# Designing a minibinder against a DUF922 protein

A tryptophan sits on an open strand of our target, a DUF922 domain-containing protein from Pinirhizobacter soli, beside a stretch of backbone where a binder can lay a strand of its own. All structures and binding outcomes here come from computation, and none has been measured.

The target sequence is: MFFAPPPAPPAVVVPDTEIVERSSHYDIKATDEPGIVKEMNEKGPSSYWAYTNGNVNSWWSTKQVGATCVLVNPGVRVNINIVYPSWAPPAGVKPQVITKWDAMLKAMVRHEGEHAQFAKDQGNALTTVLREHSHDSSCQRLESYLKKKSNELQKKRDAADLDLDKRTGHGSMEGVAISW

Our starting minibinder, with 74 residues, is: MKKYFIDQGGKEQNKRFKKDIRRLLKKAVKTGKLELMKQRVSFFADFDYEGKRKFAAKMMKKIKKLIKKEKKAA

Folding the sequences together gives this model.
């Protein structure tokens, strides 16, 4: 009596992570450093002058096919929204104010870009999990594994976000600051 | 066939964000800057993370009530 080798699991296509990144802004009209900082403190999305929101959506269906549960139509999307200050310097603003603004804004874009990258890393890692674990012996096992891995990746992303802000003083130690 | 959807954002970042918005609302009430606070909260209506959208809607309702109260007292 011979056992035939078990049939291969059905192929599951997990598309590349879909990344959607958008930005919005609030306007600064001030003419000097104290005014710029005051407006950012008043108009910013929070106590900070910029804010990165990044969320990771994932979806799938499961189907039991004999002794194997498989993913059906899985996918991952990362949605990133960043809020920035926008300043069109009024006529007569001193060049040094514009220089300080440009340097601050460049540092801010880089800092918020790092937060955005952590969300992208989370989404890409989740796509990899779906590809590497696209089937299991039961749908309950498959679902439990994927939920556990999703939560682990969320904790990793949260730690990266907190560590970045702790290391950099929310960017201020990297140039997200204006002095006068 | 059973369908799943998971929507995840930064949990610690969201907690700190909500605390910060509540604190800033209290300050806006004390300083009379509720229209500015309304603008600030509106940024979050477009976020895809449902938790922030629900929070923004809740805060927007509260701000609108407070603005009406200020207009009646004026």
């Amino acid at each position: 009596m011979f056992f035939a080798p078990p049939p291969a699991p059905p192929a599951v296509v997990v598309p590349d992570t879909e990344i959607v990144e958008r930005s919005s802004h609030y306007d600064i009209k001030a003419t000097d450093e104290p005014g710029i900082v005051k407006e950012m403190n008043e108009k910013g999305p929070s106590s900070y002058w910029a804010y990165t929101n990044g969320n990771v959506n994932s979806w799938w269906s499961t189907k039991q096919v004999g002794a194997t549960c498989v993913l059906v139509n899985p996918g991952v999307r990362v949605n990133i929204n960043i809020v920035y200050p926008s300043w069109a310097p009024p006529a007569g603003v001193k060049p040094q104010v514009i220089t300080k603004w440009d340097a601050m804004l460049k540092a801010m874009v880089r800092h918020e870009g790092e937060h955005a990258q952590f969300a992208k890393d989370q989404g890409n890692a989740l796509t990899t999990v779906l590809r590497e674990h696209s089937h299991d012996s039961s749908c309950q096992r498959l679902e439990s594994y994927l939920k556990k891995k999703s939560n682990e990746l969320q904790k990793k992303r949260d730690a990266a976000d907190l560590d970045l802000d702790k290391r950099t003083g929310h960017g201020s130690m990297e140039g997200v600051a204006i002095s006068w | 066939m059973k369908k799943y959807f998971i929507d995840q954002g930064g949990k610690e970042q969201n907690k700190r964000f909500k605390k910060d918005i509540r604190r800033l609302l209290k300050k806006a009430v004390k300083t009379g800057k509720l229209e500015l606070m309304k603008q600030r909260v509106s940024f979050f209506a477009d976020f895809d993370y449902e938790g922030k959208r629900k929070f923004a809607a809740k805060m927007m309702k509260k701000i609108k009530k407070l603005i009406k109260k200020e207009k009646k007292a004026a």

That tryptophan is Trp60. The binder's strand pairs with target residues 56 to 62, its first helix crosses target Tyr51 and Ser46, and its second approaches target Glu42. Each variant is made from the best design so far, the parent.

## 1. K2R

If you make K2R, predicted binding stays about level. On the binder's strand, arginine keeps lysine's backbone hydrogen bond with target Thr62 and adds a salt bridge to target Glu143. The extra bridge brings no clear benefit, so Lys2 stays.

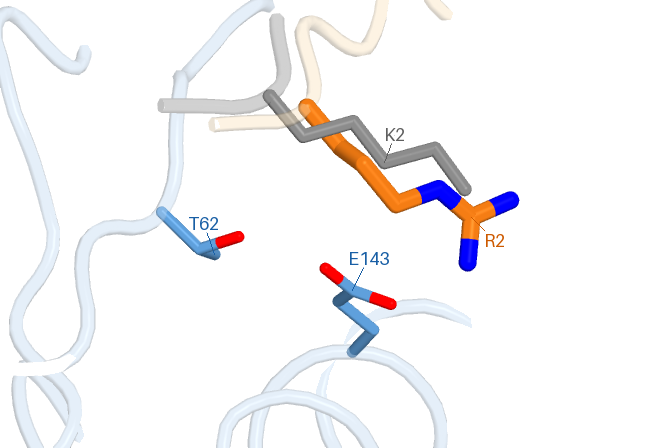
K2R beside target Thr62 and Glu143, with the old side chain gray, the new one orange and target residues blue. These views use one predicted model apiece and draw its polar contacts as dashes; the text follows the consensus of the predictions, so the two can differ.

## 2. Q13R

After Q13R, the binder is predicted to hold on more tightly than the parent. Gln13, in the first helix, rests against target Tyr51 and hydrogen-bonds to the Thr52 backbone. Arginine keeps both and reaches further, touching target Asp161, hydrogen-bonding to His115 and forming a salt bridge with Asp165. Its long, positive side chain seems to suit this acidic patch. This becomes the parent.

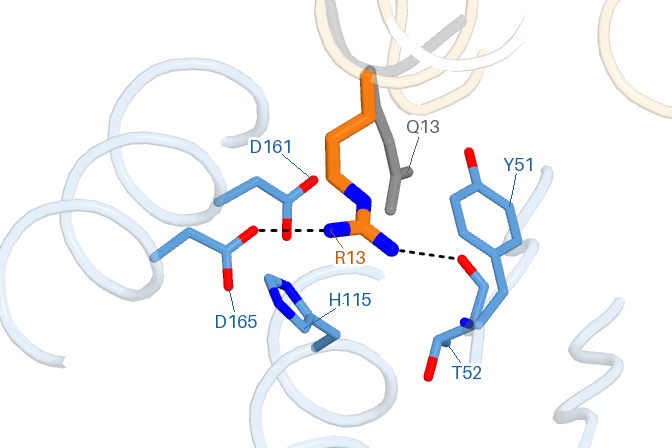
Q13R with target Tyr51, Thr52, His115, Asp161 and Asp165.

## 3. R16M + K33Y + L36K

For binding, R16M + K33Y + L36K presumably makes the binder far inferior, and no reliable complex emerges. In the parent, Arg16 leans on target Leu162, while Lys33 forms a salt bridge with target Glu42 and Leu36 lies against it. Tyrosine cannot replace that charge, but we cannot single out one substitution.

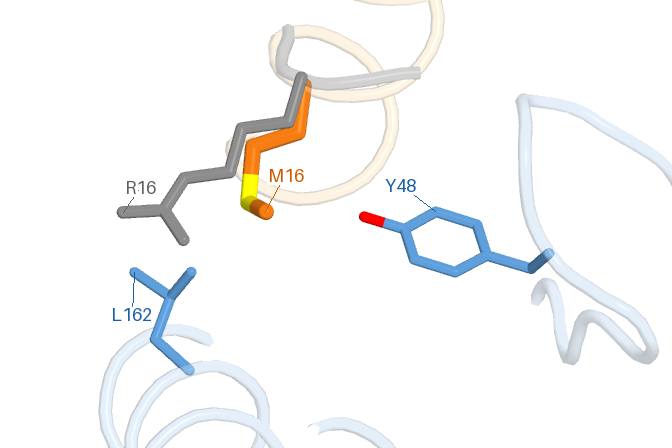
R16M near target Tyr48 and Leu162.

## 4. F47A

If you make F47A, predicted binding goes down. The binder's loop residue Phe47 lies against target Asn81; alanine instead makes a backbone hydrogen bond to target Asn55. The binder shifts, and its strand loses backbone bonds with target Trp60 and Thr62. The ring may help seat the whole binder, so we keep it.

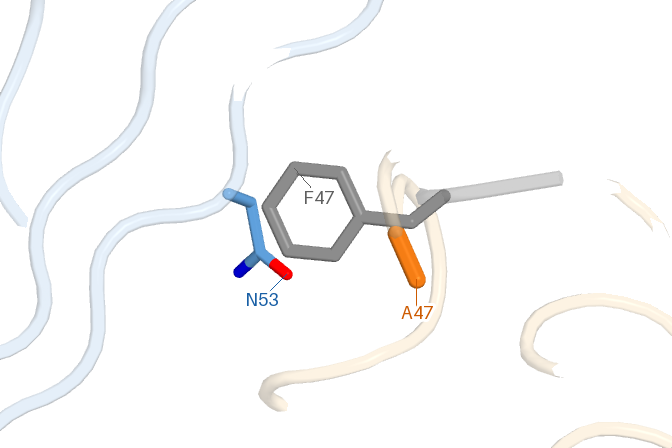
F47A near target Asn53, with the old binder laid onto the new pose.

## 5. K2T + Y4V + R40Y

After K2T + Y4V + R40Y, the predicted hold is much looser, with no dependable placement. The parent's Lys2 and Tyr4 pair with the target strand, and Tyr4 also covers Trp60 and hydrogen-bonds to Glu143. Arg40, in the second helix, bonds to the backbone of target Asn41, Glu42 and Gly44. Losing either the Tyr4 ring or the Arg40 donors could matter.

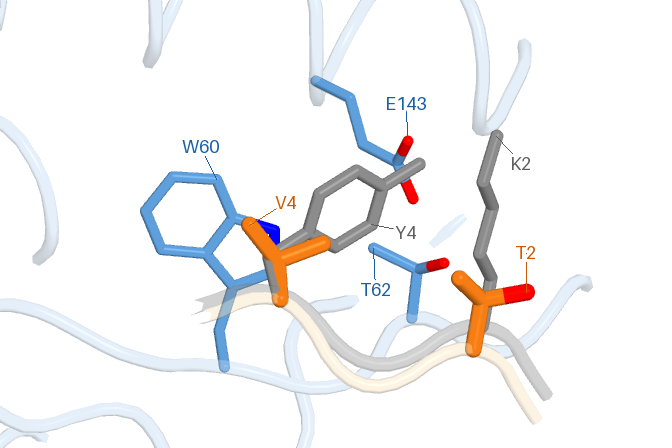
Y4V and K2T with target Trp60, Thr62 and Glu143.

## 6. R13K

R13K is expected to leave the binder far inferior to the parent, without a credible bound position. Lysine retains the charge that faces target Asp165, so charge alone seems insufficient. Arginine and the original glutamine both end in flat hydrogen-bonding groups, which may fit beside target Tyr51 and Thr52 better than lysine's amine.

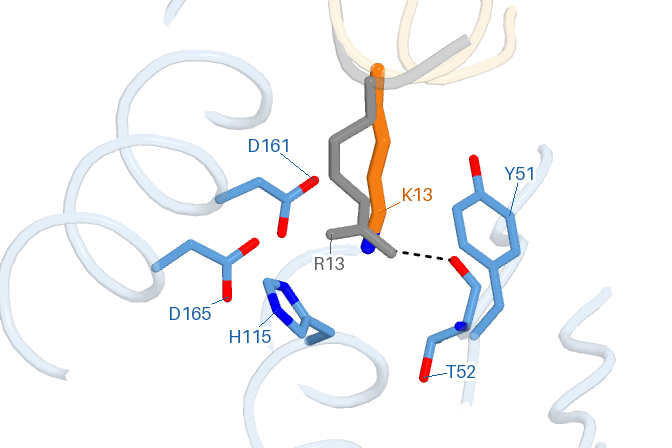
R13K with target Tyr51, Thr52, His115, Asp161 and Asp165.

## 7. I6S + N14L + Y49S

If you make I6S + N14L + Y49S, predicted binding falls steeply and the complex becomes uncertain. The parent's Ile6 pairs with target Ser58 and nestles against Trp60. Asn14 only grazes target Tyr51, while Tyr49 covers target Asn53 and Asn55. The serines remove considerable contact surface, although their separate effects are unknown.

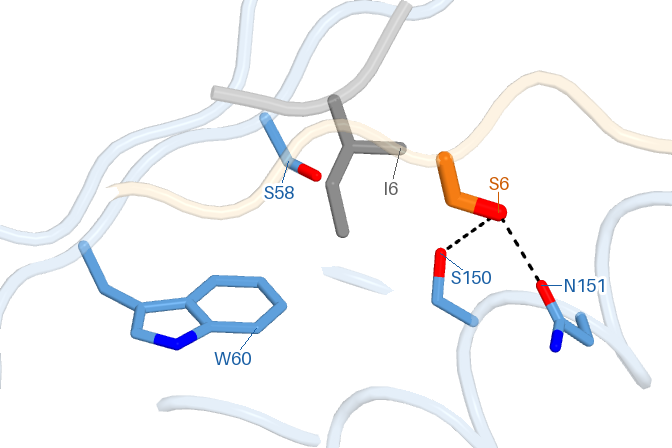
I6S with target Ser58, Trp60, Ser150 and Asn151.

## 8. D20N + I21V

After D20N + I21V, the modelled hold is looser than the parent's. Asp20, in the first helix, hydrogen-bonds to both the backbone and side chain of target Ser47. Asparagine loses these bonds and rests against target Ser46, as does Val21, where isoleucine made little contact. Binder Arg23 also lets go of Ser47. Losing this polar network plausibly explains the decline.

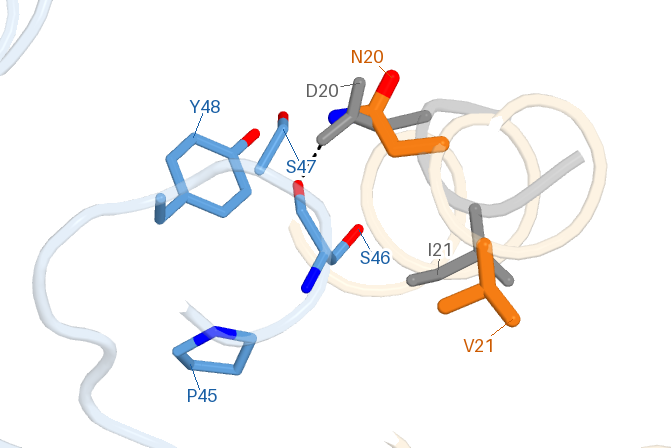
D20N and I21V beside target Pro45, Ser46, Ser47 and Tyr48.

## 9. K11M + E12G + F17K

K11M + E12G + F17K presumably makes a far weaker binder, one with no trustworthy placement. The parent's Lys11 and Glu12 offer backbone hydrogen bonds to target Asp158, and Phe17 lies against target Ser46 and Tyr51. Glycine may loosen the first helix, and lysine removes an aromatic contact. Either could contribute.

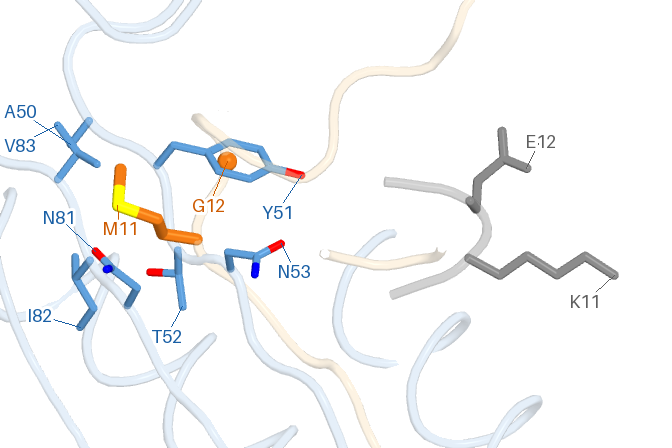
K11M and E12G, with the variant laid onto the earlier design's pose and target Tyr51, Thr52, Asn53 and Asn81 among the residues drawn.

## 10. I6L + D20L + F43G

If you make I6L + D20L + F43G, predicted binding drops sharply, leaving no convincing complex. Leucine reshapes the side chain facing target Trp60 and, at binder position 20, cannot supply the side-chain bonds to target Ser47. Glycine removes the second-helix ring that meets target His25 and Val83. These effects cannot be separated.

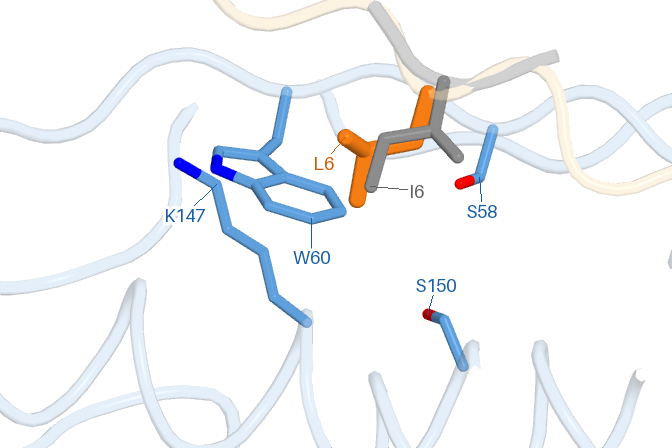
I6L with target Ser58, Trp60, Lys147 and Ser150.

## 11. G10S + R40K

After G10S + R40K, the binder is predicted to hold on far more tightly. Gly10, in the loop after the strand, hardly engages the target, whereas serine hydrogen-bonds to target Asp158. Lys40 keeps arginine's bonds to the backbone of target Asn41 and Gly44, trading the one to Glu42 for bonds with Ser46.

The binder also shifts, and its strand slips by one residue: Lys3 now pairs with target Trp60 and forms a salt bridge with Glu143. Either substitution may drive the gain, and both enter the new parent.

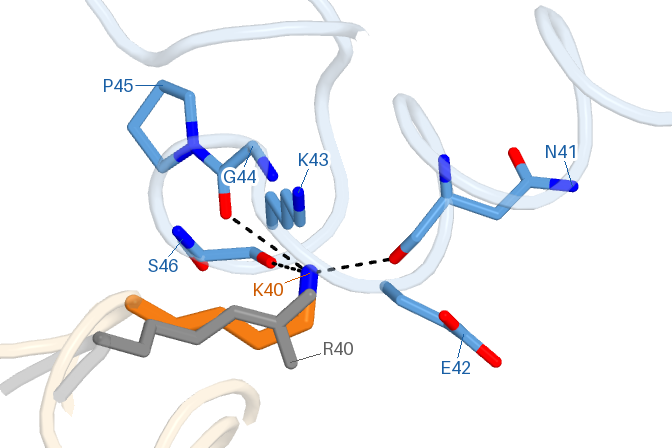
R40K beside target residues Asn41 through Ser46.

## 12. M1D + D7E

M1D + D7E is expected to make the binder far inferior. The parent's Met1 pairs with target Thr62, which aspartate only brushes. Asp7 pairs with target Val56, hydrogen-bonds to its backbone and forms a salt bridge with Arg157. Glutamate gives these up and bonds to target Asn55. The strand appears less well secured at both ends.

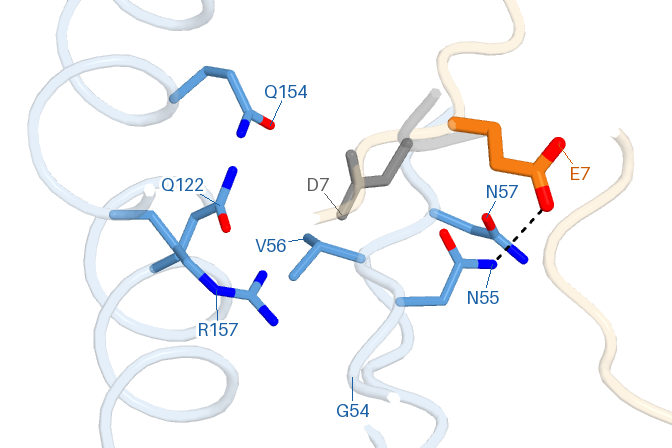
D7E with target Asn55, Val56, Arg157 and their neighbours.

## 13. F5I + K40D + F44Y

If you make F5I + K40D + F44Y, predicted binding goes far down, and the placement is unreliable. In this parent, Phe5 covers target Trp60, and Phe44 sits among target Pro45, Ser46, Tyr51 and Asn53. Asp40 cannot donate lysine's side-chain hydrogen bonds and brings negative charge near target Glu42. That is a plausible cause, though both ring positions change too.

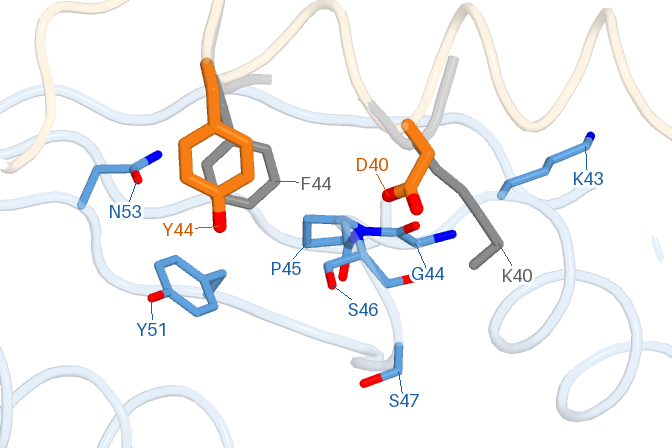
K40D and F44Y near target Pro45, Ser46, Tyr51 and Asn53, with the variant laid onto the earlier design's pose.

## 14. D7E

After D7E alone, the computed hold is much looser than the parent's. Glutamate only skims target Asn55, Val56 and Asn57, losing aspartate's bonds to Val56 and Arg157. The charge is unchanged, so in this strand alignment the extra methylene seems to spoil the fit. Asp7 stays.

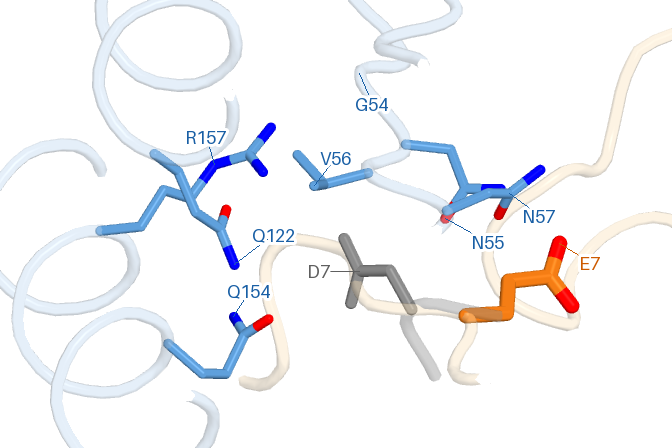
D7E alone, with target Asn55, Val56, Asn57 and Arg157 among the residues drawn.

## 15. K2R + D7E + Y49D

For binding, K2R + D7E + Y49D presumably makes the binder superior to the parent. Where Lys2 made little contact, Arg2 pairs with target Thr62 and forms a salt bridge with Glu143. Glu7 exchanges the Val56 and Arg157 bonds for a hydrogen bond to target Asn55. Tyr49 spreads over target Asn53, Asn79 and Asn81 and bonds to Arg22; the smaller Asp49 bonds to Asn53.

The binder shifts again, restoring the original alignment, with Tyr4 opposite target Trp60. This may explain why Glu7 is now tolerated, but no substitution can take sole credit. All are carried forward.

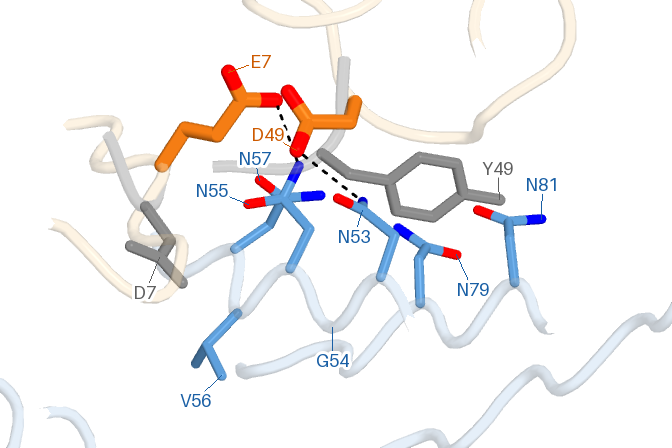
Y49D and D7E with target Asn53, Asn55, Asn57, Asn79 and Asn81 among the residues drawn.

## What this target wants

The last variant is the best overall, predicted to bind far better than the start through a confidently modelled interface. It carries K2R + D7E + G10S + Q13R + R40K + Y49D.

Its sequence is: MRKYFIEQGSKERNKRFKKDIRRLLKKAVKTGKLELMKQKVSFFADFDDEGKRKFAAKMMKKIKKLIKKEKKAA

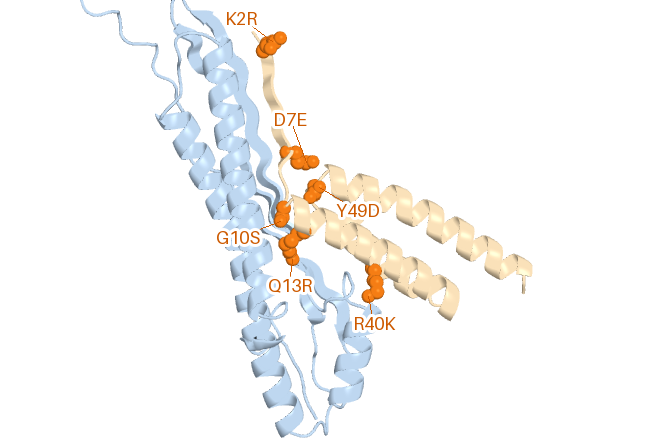
The final complex, with the target pale blue, the binder pale orange and side chains that differ from the start as orange spheres.

The predictions favor a binder strand paired with target Val56, Ser58, Trp60 and Thr62, with bulky side chains such as Tyr4 and Ile6 covering the tryptophan. At binder position 13 they favor arginine, reaching past target Tyr51 toward Asp165, and at 47 they favor phenylalanine over alanine, beside target Asn81.

With less certainty, since these positions change only in groups, they favor serine at binder position 10 for target Asp158, aspartate at 20 for Ser47, and lysine at 40 for the backbone around Gly44. The best design also retains Phe17 against target Tyr51 and Phe43 against Val83.

The predictions discourage stripping away these rings or assuming that equal charges are interchangeable. Lysine does not stand in for Arg13, and the choice between aspartate and glutamate at binder position 7 appears to depend on how the strand lines up.